The target was a bacterial DUF4115 domain-containing protein.

Target sequence: MSITEAKPVYYELVIVAASPATEIWLGDDDGHFVQKEIGTLRTSLLPDHYTVEFGLGSPPYPIHLAKATRYTQAELAAGPTCSRPIPKLAPE

Starting minibinder sequence: SREERQLRFIENRIREFGNEEAFRRAMELLERLRAAGASYEVLRGFGWLFNFFEEDRRKGDFSEFERYAREAAEVFGGYRGYFEELLDILRALQ

Here is the predicted structure of the unmutated complex.
Amino acid sequence: MSITEAKPVYYELVIVAASPATEIWLGDDDGHFVQKEIGTLRTSLLPDHYTVEFGLGSPPYPIHLAKATRYTQAELAAGPTCSRPIPKLAPE
Amino acid sequence: SREERQLRFIENRIREFGNEEAFRRAMELLERLRAAGASYEVLRGFGWLFNFFEEDRRKGDFSEFERYAREAAEVFGGYRGYFEELLDILRALQ
Repeated sequence: MSITEAKPVYYELVIVAASPATEIWLGDDDGHFVQKEIGTLRTSLLPDHYTVEFGLGSPPYPIHLAKATRYTQAELAAGPTCSRPIPKLAPE
Repeated sequence: SREERQLRFIENRIREFGNEEAFRRAMELLERLRAAGASYEVLRGFGWLFNFFEEDRRKGDFSEFERYAREAAEVFGGYRGYFEELLDILRALQ
């Protein structure tokens, strides 16, 4: 049998805030809670559209998770074009 | 519009209330919020109040919900009365 079997595929998502004290709020496309962290959010999720906010009053940043992805707050604020994320090496 | 989608999200959360008085009060608040022409960012702020309430209810510890509600009232100062009223309604549902 050569049929491609549908498997749940989870992709790692890493979001790094500009400060280790900055909250990261992850919501789904409808606005429901997915996850909240401080400083760095690391999780594995189904491919889908999500929204990232950096705490209260932050603009919501839409993202499309389609592969293992890492964003910094600065990258999201600069307006990444939903093109492939470029993994960043951790500074020292 | 994204504002209308967020208002619908809030309405759906209100419709999940199991208390008729809380439902009525919250629906009146929602209509005032709609009439005020609140920006998308403000409406997201109200949506997150429900999100934190539900998460804290699941944990049995409402400290994050309370902190968020107070901070949102300060950050969105033109809507302080709205946030404070919704906080009071949700406290009755704890």

All structures and binding changes described here were computed from predicted interfaces, not measured.

## Mutant 1: F52→L

With F52→L in the binder, binding was predicted to be far poorer. F52, on helix 3, had rested against target W25 and K36, and with leucine the complex could not be modelled reliably. A smaller, branched side chain probably covered these residues less well than a flat ring. The starting design remained the current lead.

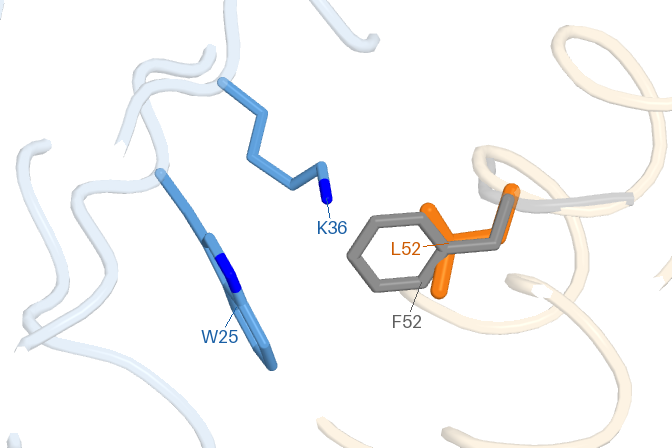
F52→L overlaid on the earlier pose beside target W25 and K36, with the old side chain gray, the new one orange and target residues blue. The close-ups each come from a single predicted structure, whose polar contacts are dashed; the text goes by what most predictions agree on, which may be fewer bonds.

## Mutant 2: F52→L and F76→Y

There was reason to expect that F52→L with F76→Y would weaken binding. Binder F76, in a loop, had lain against target L56, and tyrosine added a polar hydroxyl to that ring. The drop was smaller than with F52→L alone, but the pose was again uncertain, so no structural benefit could be assigned to tyrosine.

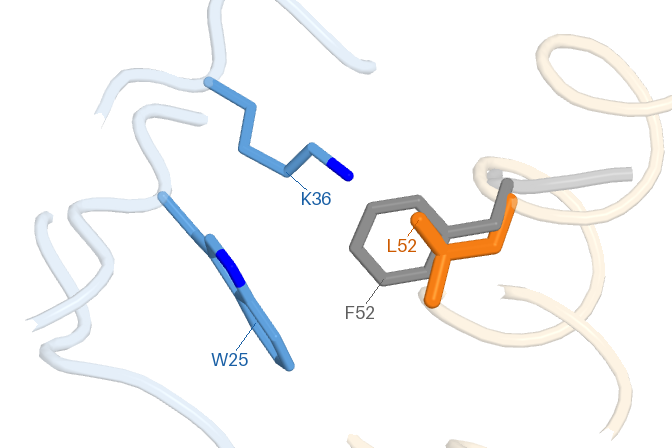
F52→L beside target W25 and K36.

## Mutant 3: V75→F

V75→F was expected to improve binding. On binder helix 4, valine had touched only target L56, whereas phenylalanine also reached G57. Glycine leaves its backbone exposed, and the larger ring plausibly covered more of this loop. Although binder R5 lost its salt bridge to target D29, this mutant became the current lead.

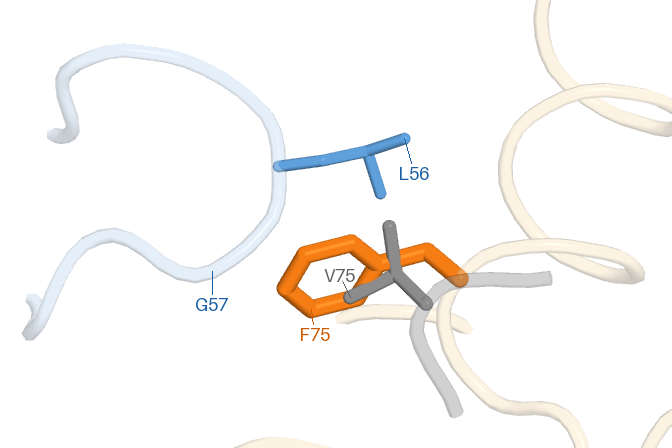
V75→F beside target L56 and G57.

## Mutant 4: L87→R

The L87→R mutant was predicted to bind more tightly than the current lead. Neither residue at this helix 5 position made steady contact with the target. Elsewhere, binder R5 gained a salt bridge and a backbone hydrogen bond to target D29, and binder R13 settled against target H32. The effect was presumably indirect, perhaps through the binder's fold or overall charge. R87 was carried forward alongside F75.

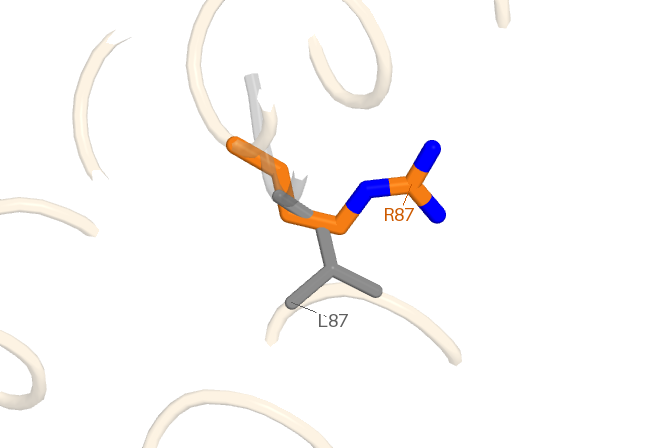
L87→R, with no target residue close enough to draw.

## Mutant 5: W48→Y

The modelled grip of the W48→Y mutant was much looser than before. Binder W48, on helix 3, had fitted against target W25, L26, F33 and E53 and hydrogen-bonded to E53. Tyrosine kept that bond but no longer reached L26. Nearby contacts shifted too: binder N51 lost its hydrogen bond to the target F33 backbone, and binder E55 left F33 to pair with target K36. The site appeared to need the full double ring of tryptophan.

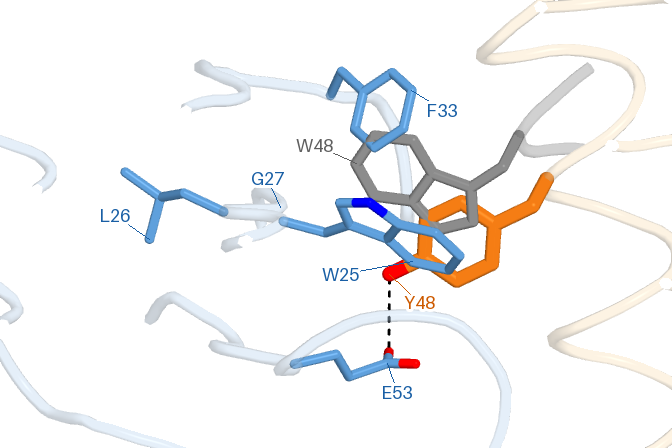
W48→Y among target W25, L26, G27, F33 and E53.

## Mutant 6: F9→Q and R67→Q

When F9→Q and R67→Q were made together, predicted binding was far poorer. Binder F9, on helix 1, had lain against target D29 and D30. Binder R67, on helix 4, had formed a salt bridge with target E23, while sitting near the like-charged K36. The glutamines removed both a ring and a charge, and with no reliable pose their effects could not be separated.

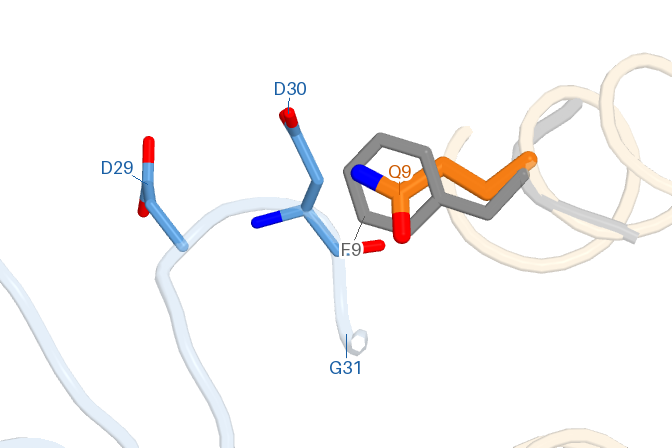
F9→Q overlaid on the earlier pose beside target D29, D30 and G31.

## Mutant 7: R44→Y

The model gave reason to expect much weaker binding from R44→Y. Binder R44, on helix 3, had done two jobs, leaning on target T51 and P60 and forming a salt bridge with target E53. The mutant could not be placed with confidence. Tyrosine offers packing surface but no positive charge, so the missing ion pair was a likely cause.

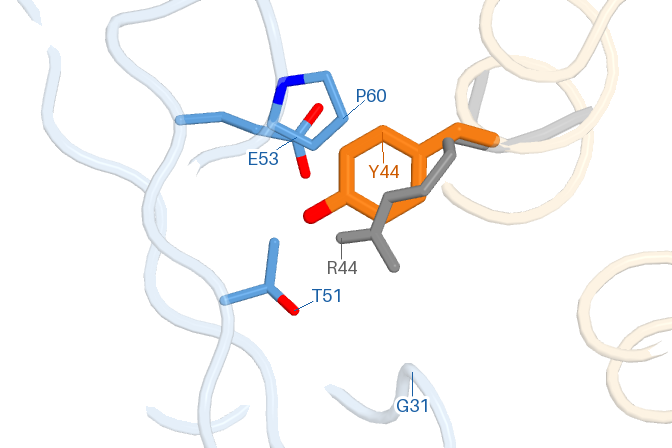
R44→Y overlaid on the earlier pose near target G31, T51, E53 and P60.

## Mutant 8: N51→M

N51→M was expected to weaken binding sharply. Binder N51, on helix 3, had hydrogen-bonded to the backbone of target G31 and F33 while touching H32 and F33. Methionine touched all three residues but made neither bond. Nonpolar contact seemed a poor exchange for an amide that satisfied the loop's backbone.

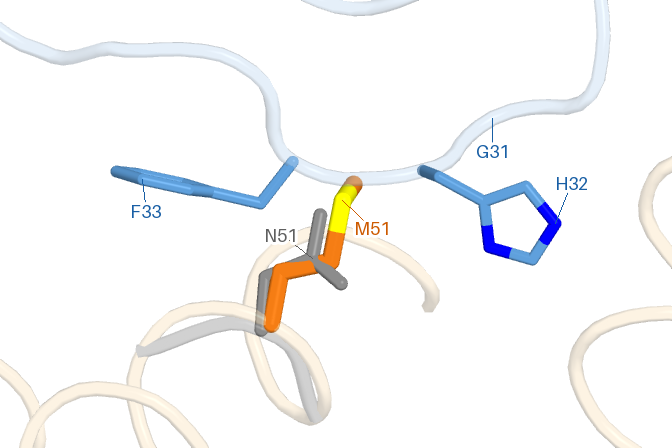
N51→M beside target G31, H32 and F33, with the old binder overlaid on the new pose.

## Mutant 9: Y68→F

The Y68→F mutant was predicted to bind far less tightly than the current lead. Binder Y68, on helix 4, had rested on target W25, and phenylalanine kept this contact and added target L56. The losses lay elsewhere: binder R13 and N51 stopped packing against target H32, and binder R5 lost its hydrogen bond to target D29. The local contacts did not explain so large a drop.

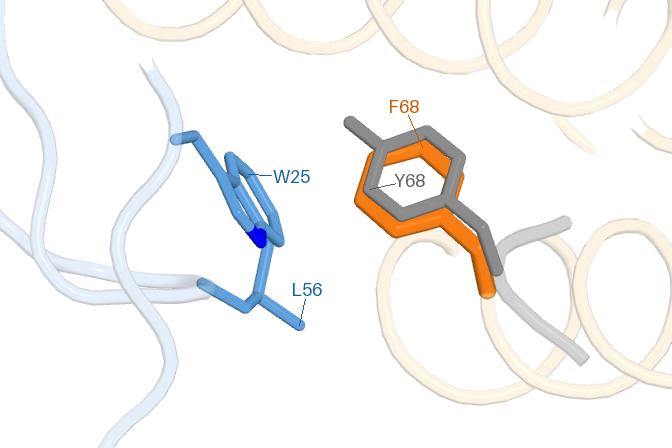
Y68→F beside target W25 and L56.

## Mutant 10: E41→F

With E41→F, the computed grip on the target was much looser. Binder E41, on helix 3, had only grazed target P60. Aromatic rings often stack well on proline, but this mutant yielded no trustworthy pose. A rigid, nonpolar ring may have been a poor fit at this edge of the interface.

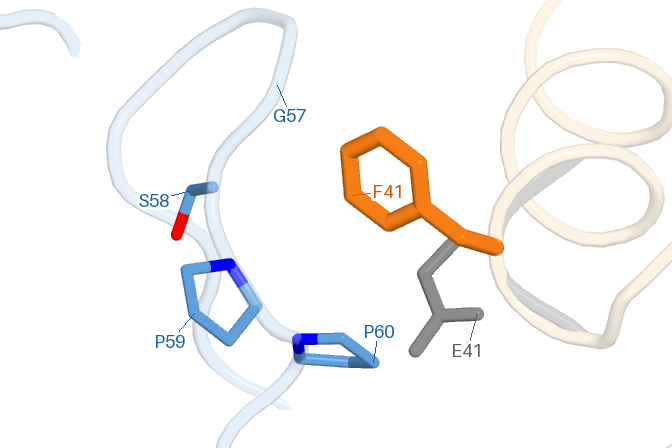
E41→F overlaid on the earlier pose beside target G57, S58, P59 and P60.

## Mutant 11: E71→K

With E71→K in place, the model indicated poorer binding. Both glutamate and lysine at this helix 4 position merely brushed target L56, so the contacts offered no explanation. Reversing the charge may have disturbed the binder itself, since R67 lay one helical turn away.

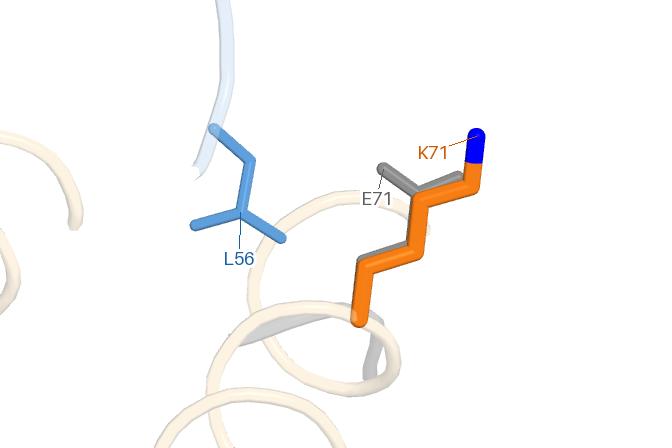
E71→K near target L56.

## Mutant 12: Y68→L

There was reason to expect that Y68→L would leave binding neither stronger nor weaker. Leucine kept the contact with target W25 and added L56. Binder A72 also gained contact with L56 while binder F76 lost it, and binder R5 let go of target D29. Because leucine was tolerated, a missing hydroxyl alone could not account for the Y68→F result, and side-chain shape may have mattered more. The current lead kept Y68.

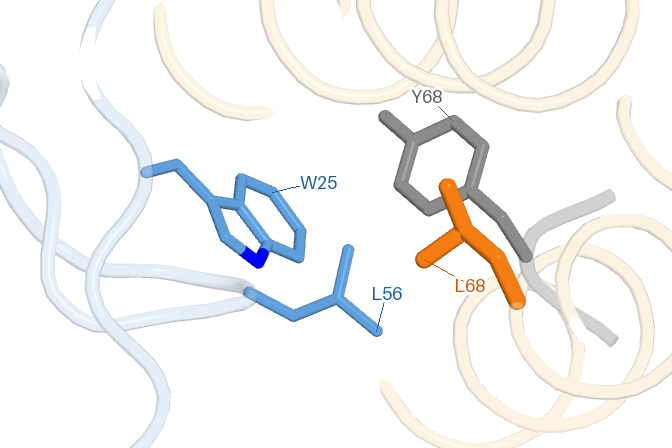
Y68→L beside target W25 and L56.

## Mutant 13: F9→I and E41→R

F9→I with E41→R was expected to improve binding greatly. Binder I9 touched target D30 only, where phenylalanine had also reached D29. Binder R41 lay against target P60 and hydrogen-bonded to the backbone of G57, where glutamate had made only glancing contact. Unlike phenylalanine, arginine has a flexible stem and a tip that can donate hydrogen bonds, which plausibly suited this loop. Neither substitution was tested alone, so the gain belonged to the pair, and both entered the current lead.

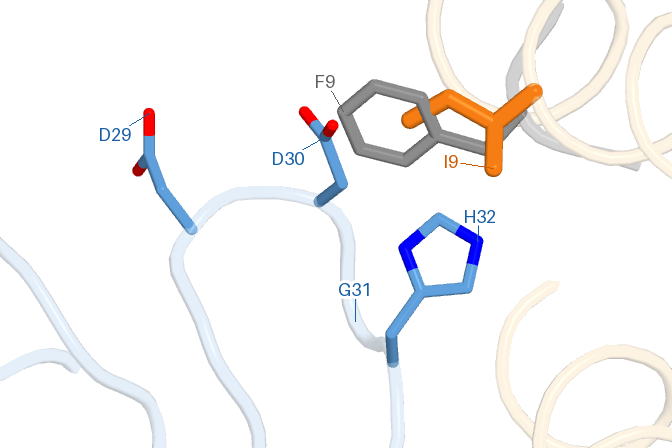
F9→I beside target D29, D30, G31 and H32.

## Mutant 14: R67→S

The R67→S mutant was predicted to bind much less tightly than the current lead, and its pose was uncertain. Serine, short and neutral, could not replace the salt bridge to target E23. This single substitution suggested that the bridge outweighed any repulsion between binder R67 and target K36.

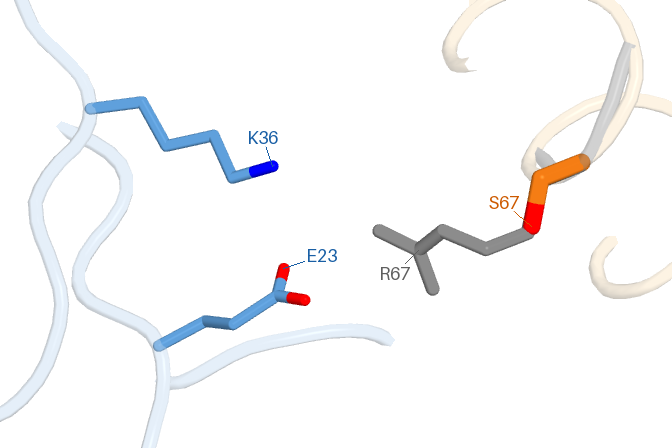
R67→S overlaid on the earlier pose near target E23 and K36.

## Mutant 15: R13→L and N51→R

The predicted grip of the R13→L, N51→R mutant was far looser than before. Binder R13, on helix 1, had touched target H32, and binder N51 had bonded to the backbone on either side of that residue. No dependable pose emerged. Arginine may have been too long to reproduce asparagine's bonds, though R13→L could also have contributed.

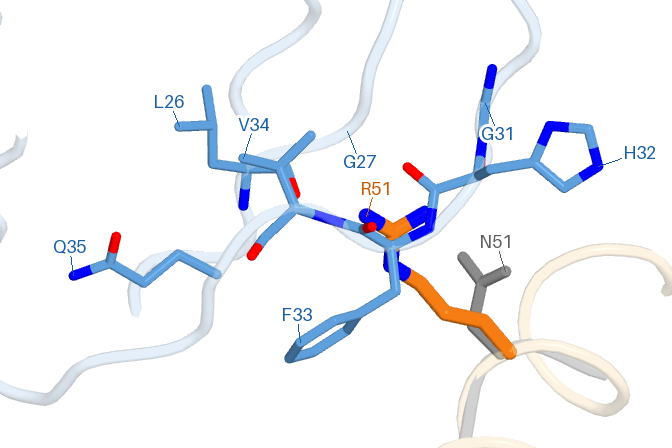
N51→R overlaid on the earlier pose near target L26, G27 and G31 through Q35.

## Mutant 16: R67→L and E71→T

Once R67→L and E71→T were combined, binding was predicted to be far poorer. Binder L67 made no steady target contact, giving up the salt bridge to target E23, while binder T71 grazed target L56 as glutamate had. The lost bridge was the likelier cause, in line with R67→S, but the threonine's share was unknown.

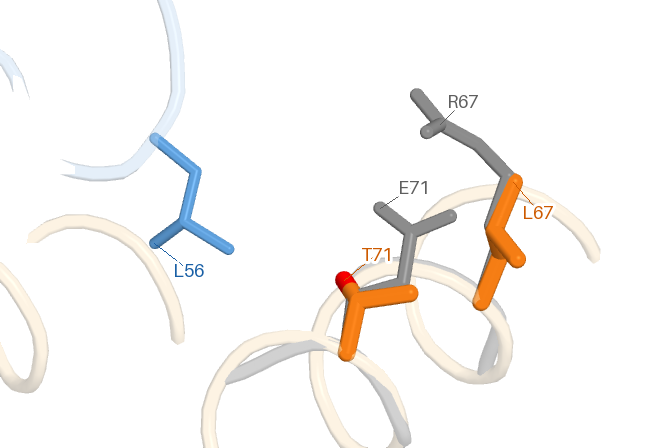
R67→L and E71→T near target L56, with the old binder overlaid on the new pose.

## Mutant 17: E55→D and A72→F

There was reason to expect much weaker binding from E55→D with A72→F. Binder E55, on helix 3, had leaned on target F33, and binder A72, on helix 4, had lightly touched target L56. Aspartate might have fallen short, or phenylalanine might have crowded its neighbours. The uncertain pose left both possibilities open.

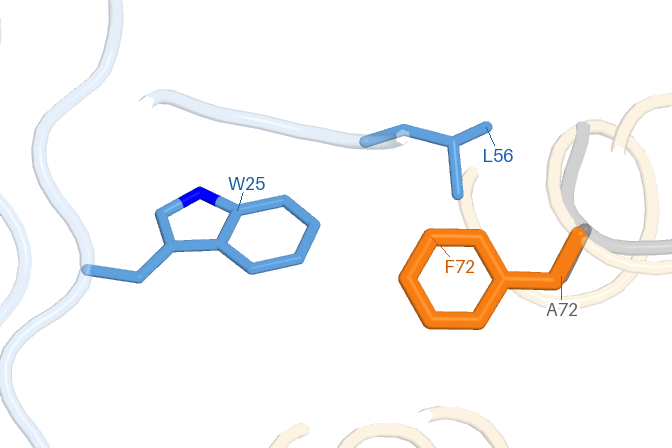
A72→F overlaid on the earlier pose near target W25 and L56.

## Mutant 18: F52→Y

F52→Y was expected to weaken binding severely. Tyrosine still lay against target W25 and K36, but binder E64 lost its salt bridge to K36. Binder W48 and R44 also lost packing against target E53 and P60, respectively. The added hydroxyl may have nudged the interface out of alignment. Together with F52→L, this suggested a site closely matched to phenylalanine.

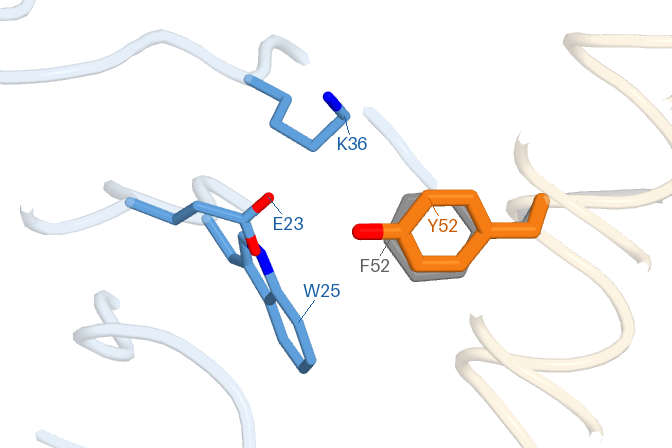
F52→Y beside target E23, W25 and K36.

## Mutant 19: W48→M

The W48→M mutant was predicted to bind far less tightly than the current lead, and no convincing pose was found. Methionine had neither the broad ring that had covered target W25, L26 and F33 nor a donor for the hydrogen bond to target E53. As with tyrosine, a smaller side chain seemed unable to fill the site.

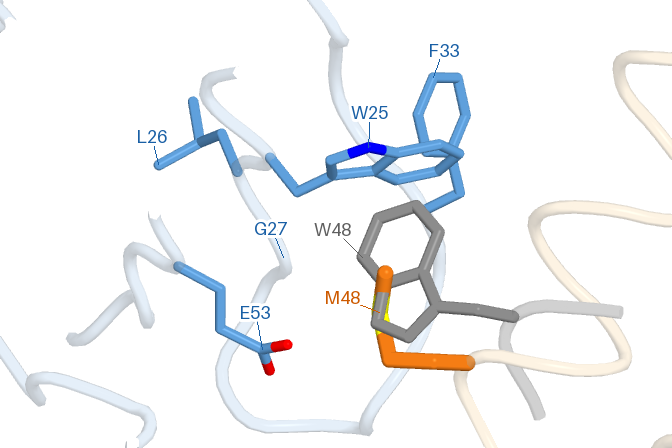
W48→M overlaid on the earlier pose among target W25, L26, G27, F33 and E53.

## The resulting design and the target's preferences

The best design was mutant 13, carrying F9→I, E41→R, V75→F and L87→R. Its interface was modelled with confidence, and its predicted binding was far better than that of the starting design.

Final sequence: SREERQLRIIENRIREFGNEEAFRRAMELLERLRAAGASYRVLRGFGWLFNFFEEDRRKGDFSEFERYAREAAEFFGGYRGYFEELRDILRALQ

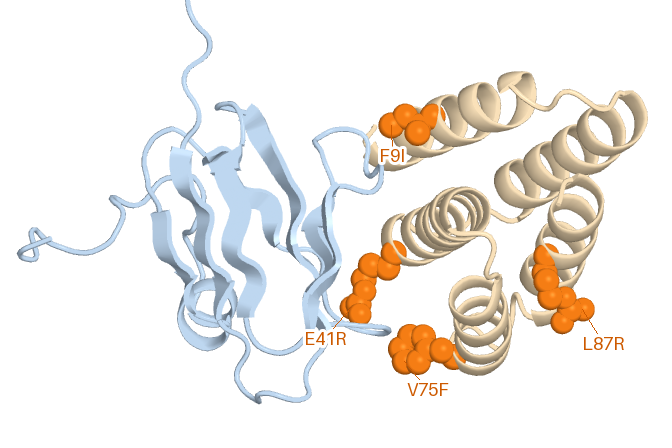
The final complex, with the target pale blue, the binder pale orange and side chains that differ from the start as orange spheres.

The predictions favored an aromatic core on binder helix 3, with tryptophan at 48 against target W25, L26, F33 and E53, and phenylalanine at 52 against W25 and K36. Around it they favored precise polar partners: binder N51 for the target's G31 and F33 backbone, and binder R44 and R67 for target E53 and E23. Binder position 68 accepted tyrosine or leucine against target W25, but not phenylalanine.

Predicted gains came from the margins. Binder F75 covered target L56 and G57, binder R41 and I9 helped as a pair at the target's G57–P60 and D30 loops, and binder R87 helped without steady contact. The predictions argued against shrinking W48, altering F52, replacing N51 with a longer side chain, removing the charge at 44 or 67, and placing phenylalanine at 41 or lysine at 71.